Designing an antibody Fv against a DUF503 protein

Our target is a DUF503 domain-containing protein from Thermotogota, possibly just one domain of it. The site we are looking at spans helices, strands and the loops between them.

Here is the target sequence: MNIGVVNLRVRLFGVRSLKEKRGILRRLMNDLRKKYNISISEVGAHDSKNFFEIGIAMVNTDKAFIEKVFDAIIDYLELYPGMEVEEAEREVW

And here is the starting Fv: VH: QVQLVQSGAEVKKPGASVKVSCKASGYTFTDYQIHWVRQAPGQGLEWVGWIKPHSGKPFYAQKFRGRVTMTRDTSISTAYMELSRLRSDDTAVYYCARAVIPRGIGSVILDPWGRGTLVTVSS VL: QAVLTQPPSVSGAPGQRVTISCTGSSSNVGDDDYVHWYQQLPGTAPKLLIYENNKRPSGVPDRFSGSKSGTSASLAITGLQAEDEADYYCQSLDTSLHVVVFGGGTQLTVL

This is the structural model for those sequences.
Amino acid sequence: MNIGVVNLRVRLFGVRSLKEKRGILRRLMNDLRKKYNISISEVGAHDSKNFFEIGIAMVNTDKAFIEKVFDAIIDYLELYPGMEVEEAEREVW
Amino acid sequence: QVQLVQSGAEVKKPGASVKVSCKASGYTFTDYQIHWVRQAPGQGLEWVGWIKPHSGKPFYAQKFRGRVTMTRDTSISTAYMELSRLRSDDTAVYYCARAVIPRGIGSVILDPWGRGTLVTVSS
Amino acid sequence: QAVLTQPPSVSGAPGQRVTISCTGSSSNVGDDDYVHWYQQLPGTAPKLLIYENNKRPSGVPDRFSGSKSGTSASLAITGLQAEDEADYYCQSLDTSLHVVVFGGGTQLTVL
């Protein structure tokens, strides 16, 4: 059994309020839960409309698959026009 | 008012390079992706790629990888697309367009568009 | 390169209703995907007409409407006018390939 975790710090553009940010983040986390078998939560920058931080965890029998899922999630965020991933800290063991 | 003003028409020979500019005004340039889309005469729209002006990070459609370079100068709110080793089938109008910040995840909405830059490649 | 499928042309008389279809796949016109529409008048740049399946930007008349069902989207134009004669493109994002995808375009003729 392998366990993967990743913490992402993401810059947001064009967000006008914390309420708007939280709506965006809720939709994002719901979409990711539907696409991947992961645990995901906001873990920092709760009071910033310009950033969010999310923690993601998953288990799998294939370490390389965990790495591919984390890469796919980061690519998905970078594709979104209103976001830039500034920091990504991951461990898989 | 949000505007994208593009550089003028270019005539090039095969094998040369062209660099098209796109100057933004009326909004915070670094907050929005700039996309490049081309249209050959009588044909449809073909996506070339995007640049994120804040970081300068580009992304290119696979067809153009190795021949296209997208850059920007944030001090003058201007994006650039350079296409090298030109061929006659690169003759097209090249548009820049701003990606709006969408409310829905996984969406790219292009508004507004520049007026286009005609690039003609002929021997 | 992936392309959304549109009819090459449609026509209608003034005052009539026309529709333009846009068909893709589950990776670009699926349940969680958005379709946008652009109008290109002759000799001009494309202009955003419909976004996020069915929303109109300011300045677009309500006789333009959009919908999406399954892997297909539709643009409807009611009360057809001569000024509606243009090319129409649908567009989405393919999240599998990480690319912007356009339809092939539809030439609307007003009879």

Numbering runs sequentially along each chain, without an antibody scheme. At the start, VH CDR3 lies against the target loop containing Tyr80, Pro81 and Gly82, while VH CDR2 reaches target Arg11, Phe13, Glu78 and Glu84. VL meets target Lys34, Asp75 and Leu79, all in helices.

Every structure and outcome here is a model's prediction, and real binding may differ. Each variant is built on the best design so far, which we call the template, and compared with it.

We begin with VH P102F, G104M and S107L, and the variant ranks worse. VH Pro102 rests on target Pro81, whereas phenylalanine leaves it and only grazes target Glu20. The methionine finds target Arg27, and the leucine adds little. Elsewhere, VL Asp32 loses its salt bridge to target Lys34. The losses may outweigh the gains, and we keep the template.

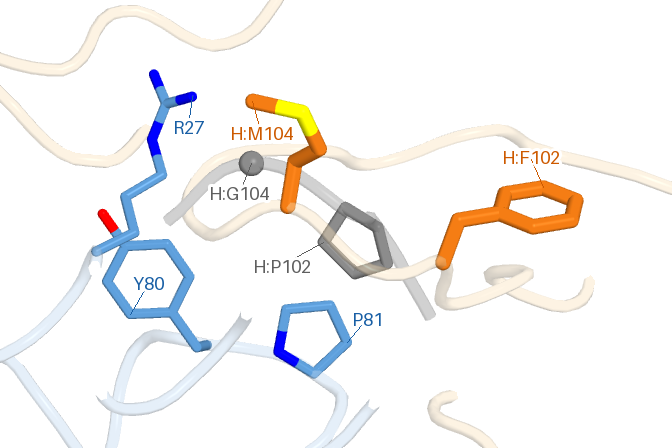
VH P102F and G104M with target Arg27, Tyr80 and Pro81, showing old side chains in gray, new ones in orange and target residues in blue. In every panel, a dashed line is a polar contact in that particular model; some don't hold up in repeat predictions, and the text doesn't count them.

With VH G106M and V108W, the model finds binding less likely. The methionine lies against target Arg27, Tyr76 and Tyr80, and the tryptophan keeps the valine's contact with target Pro81. But the Fv shifts, and VH His54 loses its hydrogen bond to target Glu84. The added bulk seems to fit only by disturbing other contacts.

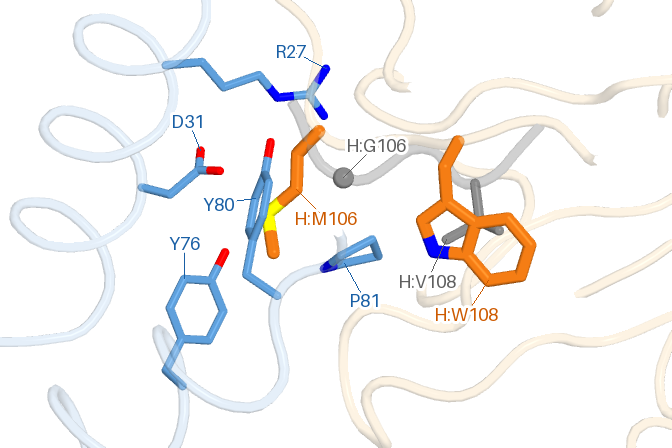
VH G106M and V108W with target Arg27, Tyr76, Tyr80 and Pro81, the old binder overlaid on the new pose.

VH Q33Y with I105L leaves the ranking about unchanged. The tyrosine keeps the glutamine's contact with target Pro81 and adds Phe13. The leucine holds target Tyr76 and Tyr80 but lets go of Leu28 and Met83. As the Fv moves, one salt bridge replaces another. It looks like an even trade, and the template stays.

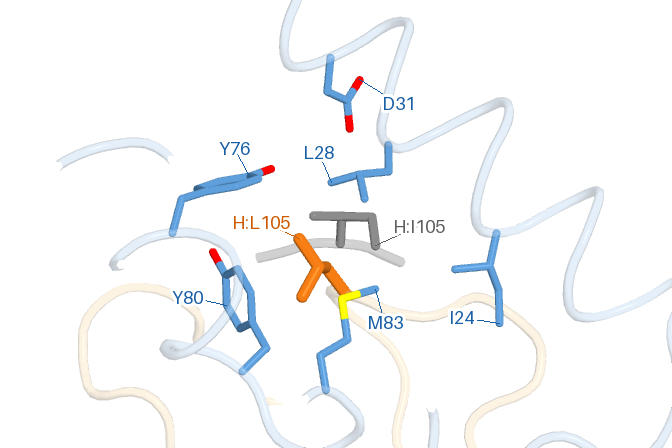
VH I105L with target Leu28, Tyr76, Tyr80 and Met83.

Now take VH I105V with VL D32T and L93M, which ranks far worse. In the template, these positions provide a hydrophobic contact around target Tyr80, the salt bridge to Lys34 and a contact with Leu79. The model cannot place the variant with any confidence, so we have no new contacts to tell us which mutation matters.

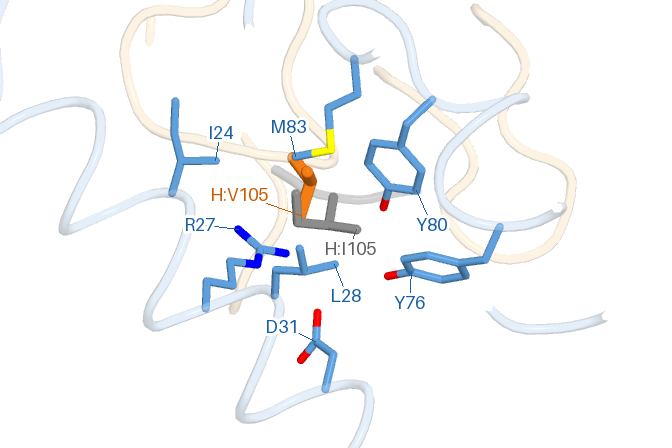
VH I105V with target Ile24, Leu28, Tyr76, Tyr80 and Met83.

Pairing VH G104H with VL S96D makes binding more likely, by the model. Neither original residue has a lasting contact with the target. The histidine only brushes target Arg27, but the aspartate forms a salt bridge with target Lys35. That charge pair is the likelier explanation, though the mutations are not tested separately. Both enter the template.

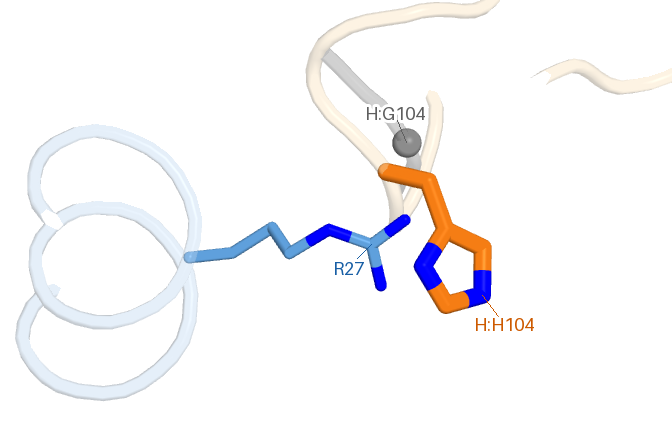
VH G104H with target Arg27.

Next come VH Q33S, I101T and P102N, and the ranking is much worse. Serine loses the glutamine's hydrogen bond to the backbone of target Leu79, and threonine gives up the isoleucine's contact with target Gly82. Asparagine bonds to the backbone of target Phe13 but leaves Pro81. This suggests that the target loop prefers nonpolar partners in VH CDR3.

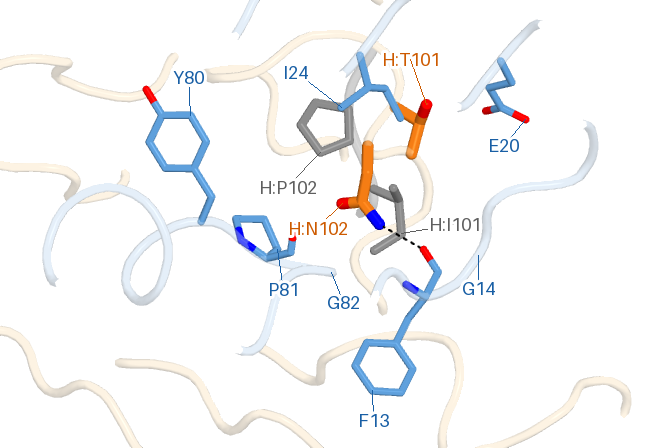
VH I101T and P102N with target Phe13, Glu20, Pro81 and Gly82.

The variant with VH G106P and VL L93V ranks better. Where glycine has no stable partner, proline sits against target Tyr80, and valine keeps the leucine's contact with target Leu79. Proline rings pair well with aromatic rings and restrict the backbone, so this one may also steady the loop. We cannot divide the credit, and we carry both forward.

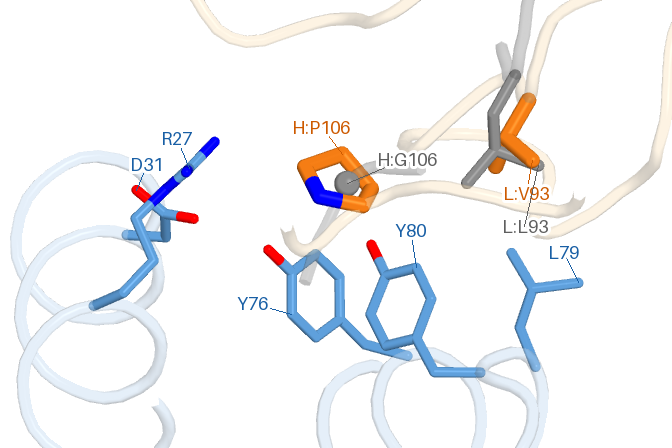
VL L93V and VH G106P with target Arg27, Tyr76, Leu79 and Tyr80.

VH V100W and P106A give a variant predicted to be less likely to bind. Tryptophan, like the valine before it, hardly reaches target Pro81. Alanine makes a backbone hydrogen bond to target Tyr80 but lacks the proline's packing there. Losing the ring is a plausible cost, as is adding bulk that finds no partner.

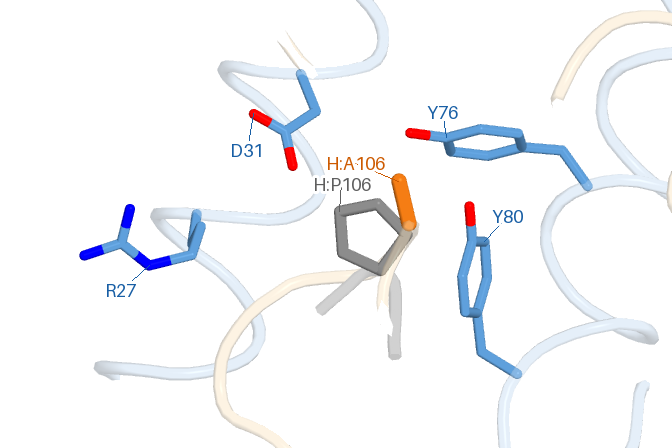
VH P106A with target Arg27, Asp31, Tyr76 and Tyr80.

When we combine VH I105T with VL D32N and D96G, the result ranks worse. The threonine still meets target Tyr80, without the isoleucine's backbone hydrogen bond to target Arg27. Removing the VL aspartates breaks the salt bridges to target Lys34 and Lys35. It also removes a like charge beside target Asp31, but that relief is apparently not enough.

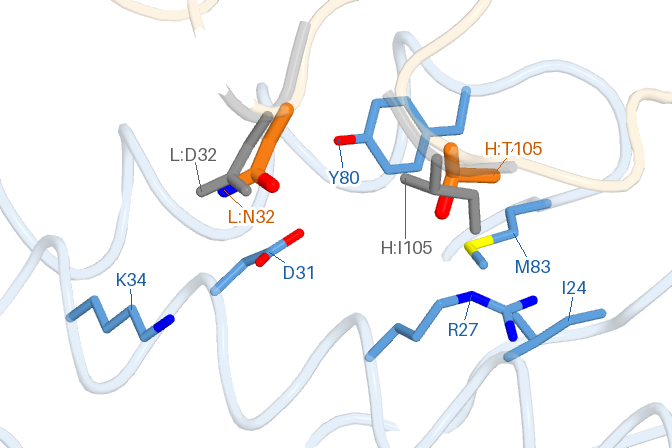
VH I105T and VL D32N with target Arg27, Asp31, Lys34 and Tyr80.

With VH D31L, P106I and V108L, modelled binding becomes far less likely. The new residues keep their predecessors' partners, target Phe13, Tyr80 and Pro81 respectively, and VH Leu108 adds target Leu79. Nearby, VH Ile105 moves its packing from target Tyr80 to Arg27. These modest changes do not explain so large a drop.

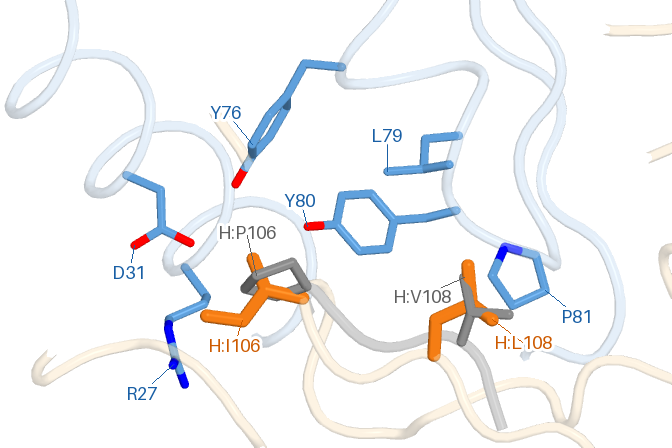
VH P106I and V108L with target Arg27, Leu79, Tyr80 and Pro81.

We turn to VL V93F and T95Q, which together rank far worse. Phenylalanine meets target Pro81 in place of Leu79, and glutamine loses the threonine's contact with target Tyr76. The Fv repositions, and VH Gln33 loses its hold on target Leu79 and Pro81. An aromatic ring may be too large for the space the valine fills.

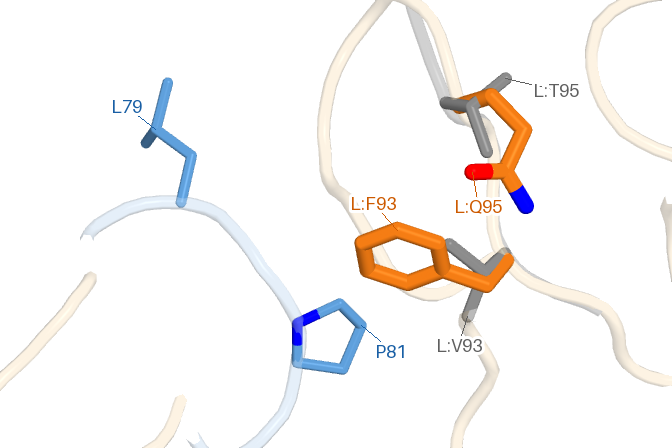
VL V93F and T95Q with target Leu79 and Pro81, the old binder overlaid on the new pose.

For VH Q33Y with A99W, the model judges binding much less likely. Both original residues lie against target Pro81, and the variant has no reliable placement. We have seen this tyrosine tolerated, so suspicion falls on tryptophan in an alanine's space. That was a different template, though, and the two rings might also crowd each other.

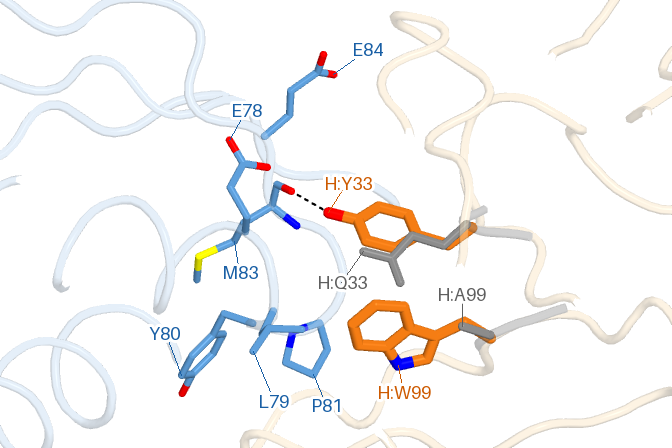
VH Q33Y and A99W with target Leu79, Tyr80 and Pro81.

VH Q33T and H54Y, together with VL D33Q, rank better. Tyrosine keeps the histidine's packing against target Arg11, Phe13 and Glu84, while its hydrogen bond goes to Arg11 instead of Glu84. Threonine loses the bond to the backbone of target Leu79 and only skims Pro81, and the VL position stays out of steady contact. VH Lys52 trades its salt bridge with target Glu78 for a bond to the backbone of target Tyr80. The tyrosine may be what helps, but nothing isolates it. All three join the template.

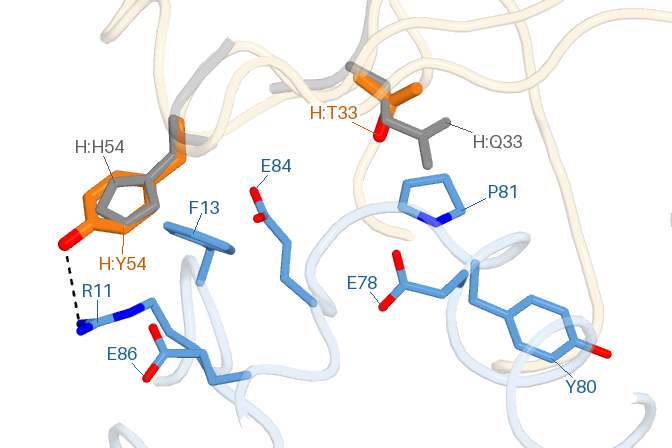
VH H54Y and Q33T with target Arg11, Phe13, Pro81 and Glu84.

Introduce VL V93Y and D96Q, and the ranking is far worse. Tyrosine bonds to the backbone of target Leu79, but its packing moves from there to Pro81. Glutamine loses the salt bridge to target Lys35. The Fv shifts, as it does in the phenylalanine variant, which again suggests too little room for a ring.

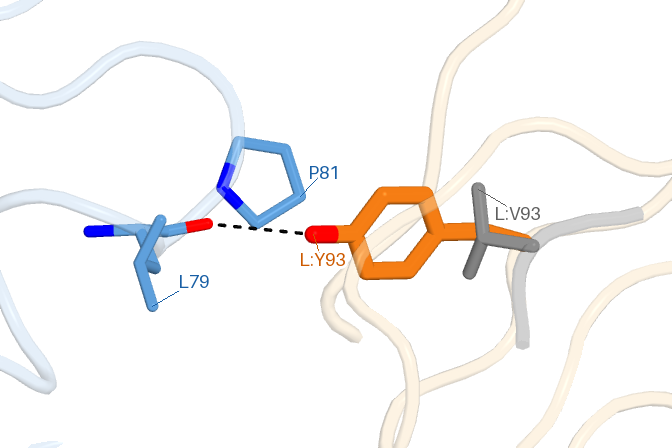
VL V93Y with target Leu79 and Pro81, the old binder overlaid on the new pose.

A variant carrying VH D31E and P106Y with VL T95E is less likely to bind, by the model. The glutamates change their contacts little. Tyrosine gains hydrogen bonds to target Asp31 and Tyr76 but gives up the proline's fit against target Arg27 and Tyr80. VL Tyr34 also loses its bond to that arginine. The new bonds seem not to replace what proline provides.

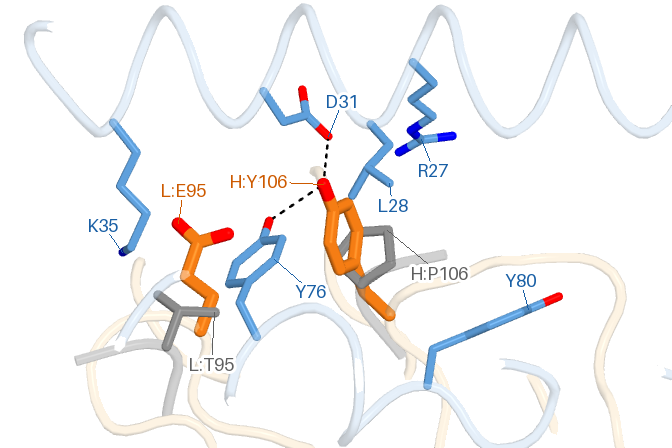
VH P106Y and VL T95E with target Arg27, Asp31, Lys35, Tyr76 and Tyr80.

VH Y54R with I105V ranks worse. Arginine still lies against target Arg11 and Phe13, but it puts a positive charge beside Arg11 where tyrosine offers a hydrogen bond. The shorter valine loses the isoleucine's contacts with target Tyr80 and Met83. Repulsion and lost packing could each contribute.

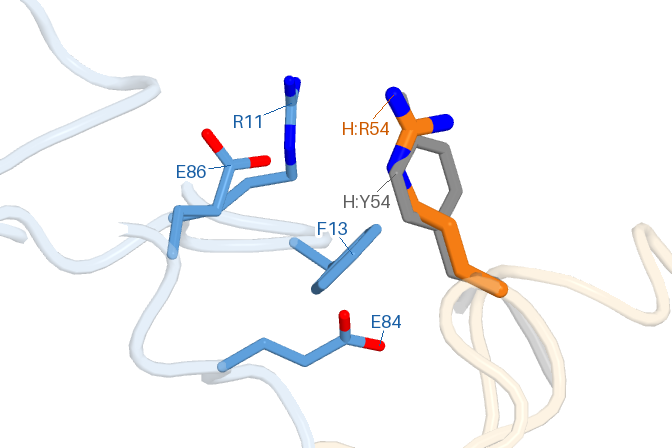
VH Y54R with target Arg11, Phe13, Glu84 and Glu86.

The best design overall therefore carries VH Q33T, H54Y, G104H and G106P, with VL D33Q, L93V and S96D. It ranks far better than the start, and its interface is predicted with confidence.

Here is its sequence: VH: QVQLVQSGAEVKKPGASVKVSCKASGYTFTDYTIHWVRQAPGQGLEWVGWIKPYSGKPFYAQKFRGRVTMTRDTSISTAYMELSRLRSDDTAVYYCARAVIPRHIPSVILDPWGRGTLVTVSS VL: QAVLTQPPSVSGAPGQRVTISCTGSSSNVGDDQYVHWYQQLPGTAPKLLIYENNKRPSGVPDRFSGSKSGTSASLAITGLQAEDEADYYCQSVDTDLHVVVFGGGTQLTVL

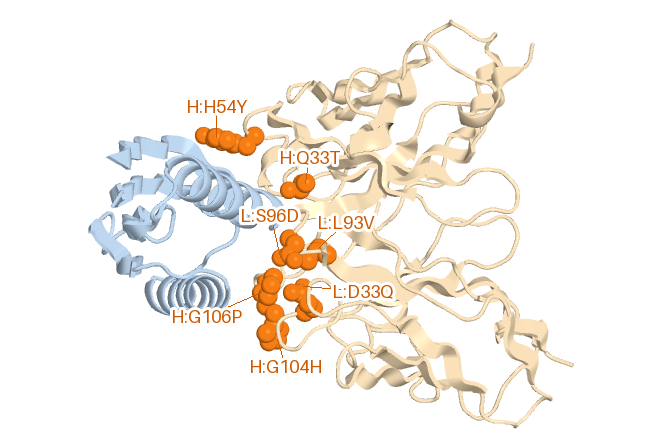
The whole final complex, with the target in pale blue, the binder in pale orange and side chains that differ from the start as orange spheres.

So what does this target want? Because the mutations come in groups, each preference is an inference. At the center, the predictions favor a close, nonpolar fit around target Leu79, Tyr80 and Pro81. That means VH Ile105 and Pro106 against the tyrosine, VH Ala99, Pro102 and Val108 around the proline, and a compact residue such as VL Val93 on the leucine.

Around that center, they favor complementary polar groups: VH Tyr54 beside target Arg11 and Phe13, VH Lys52 bonding to the target backbone, and acidic side chains at VL 32 and 96 facing target Lys34 and Lys35. They weigh against aromatic rings at VL 93, added bulk at VH 99 or 108, a shorter side chain at VH 105, a positive charge at VH 54, and the loss of either VH CDR3 proline or either of those VL charges.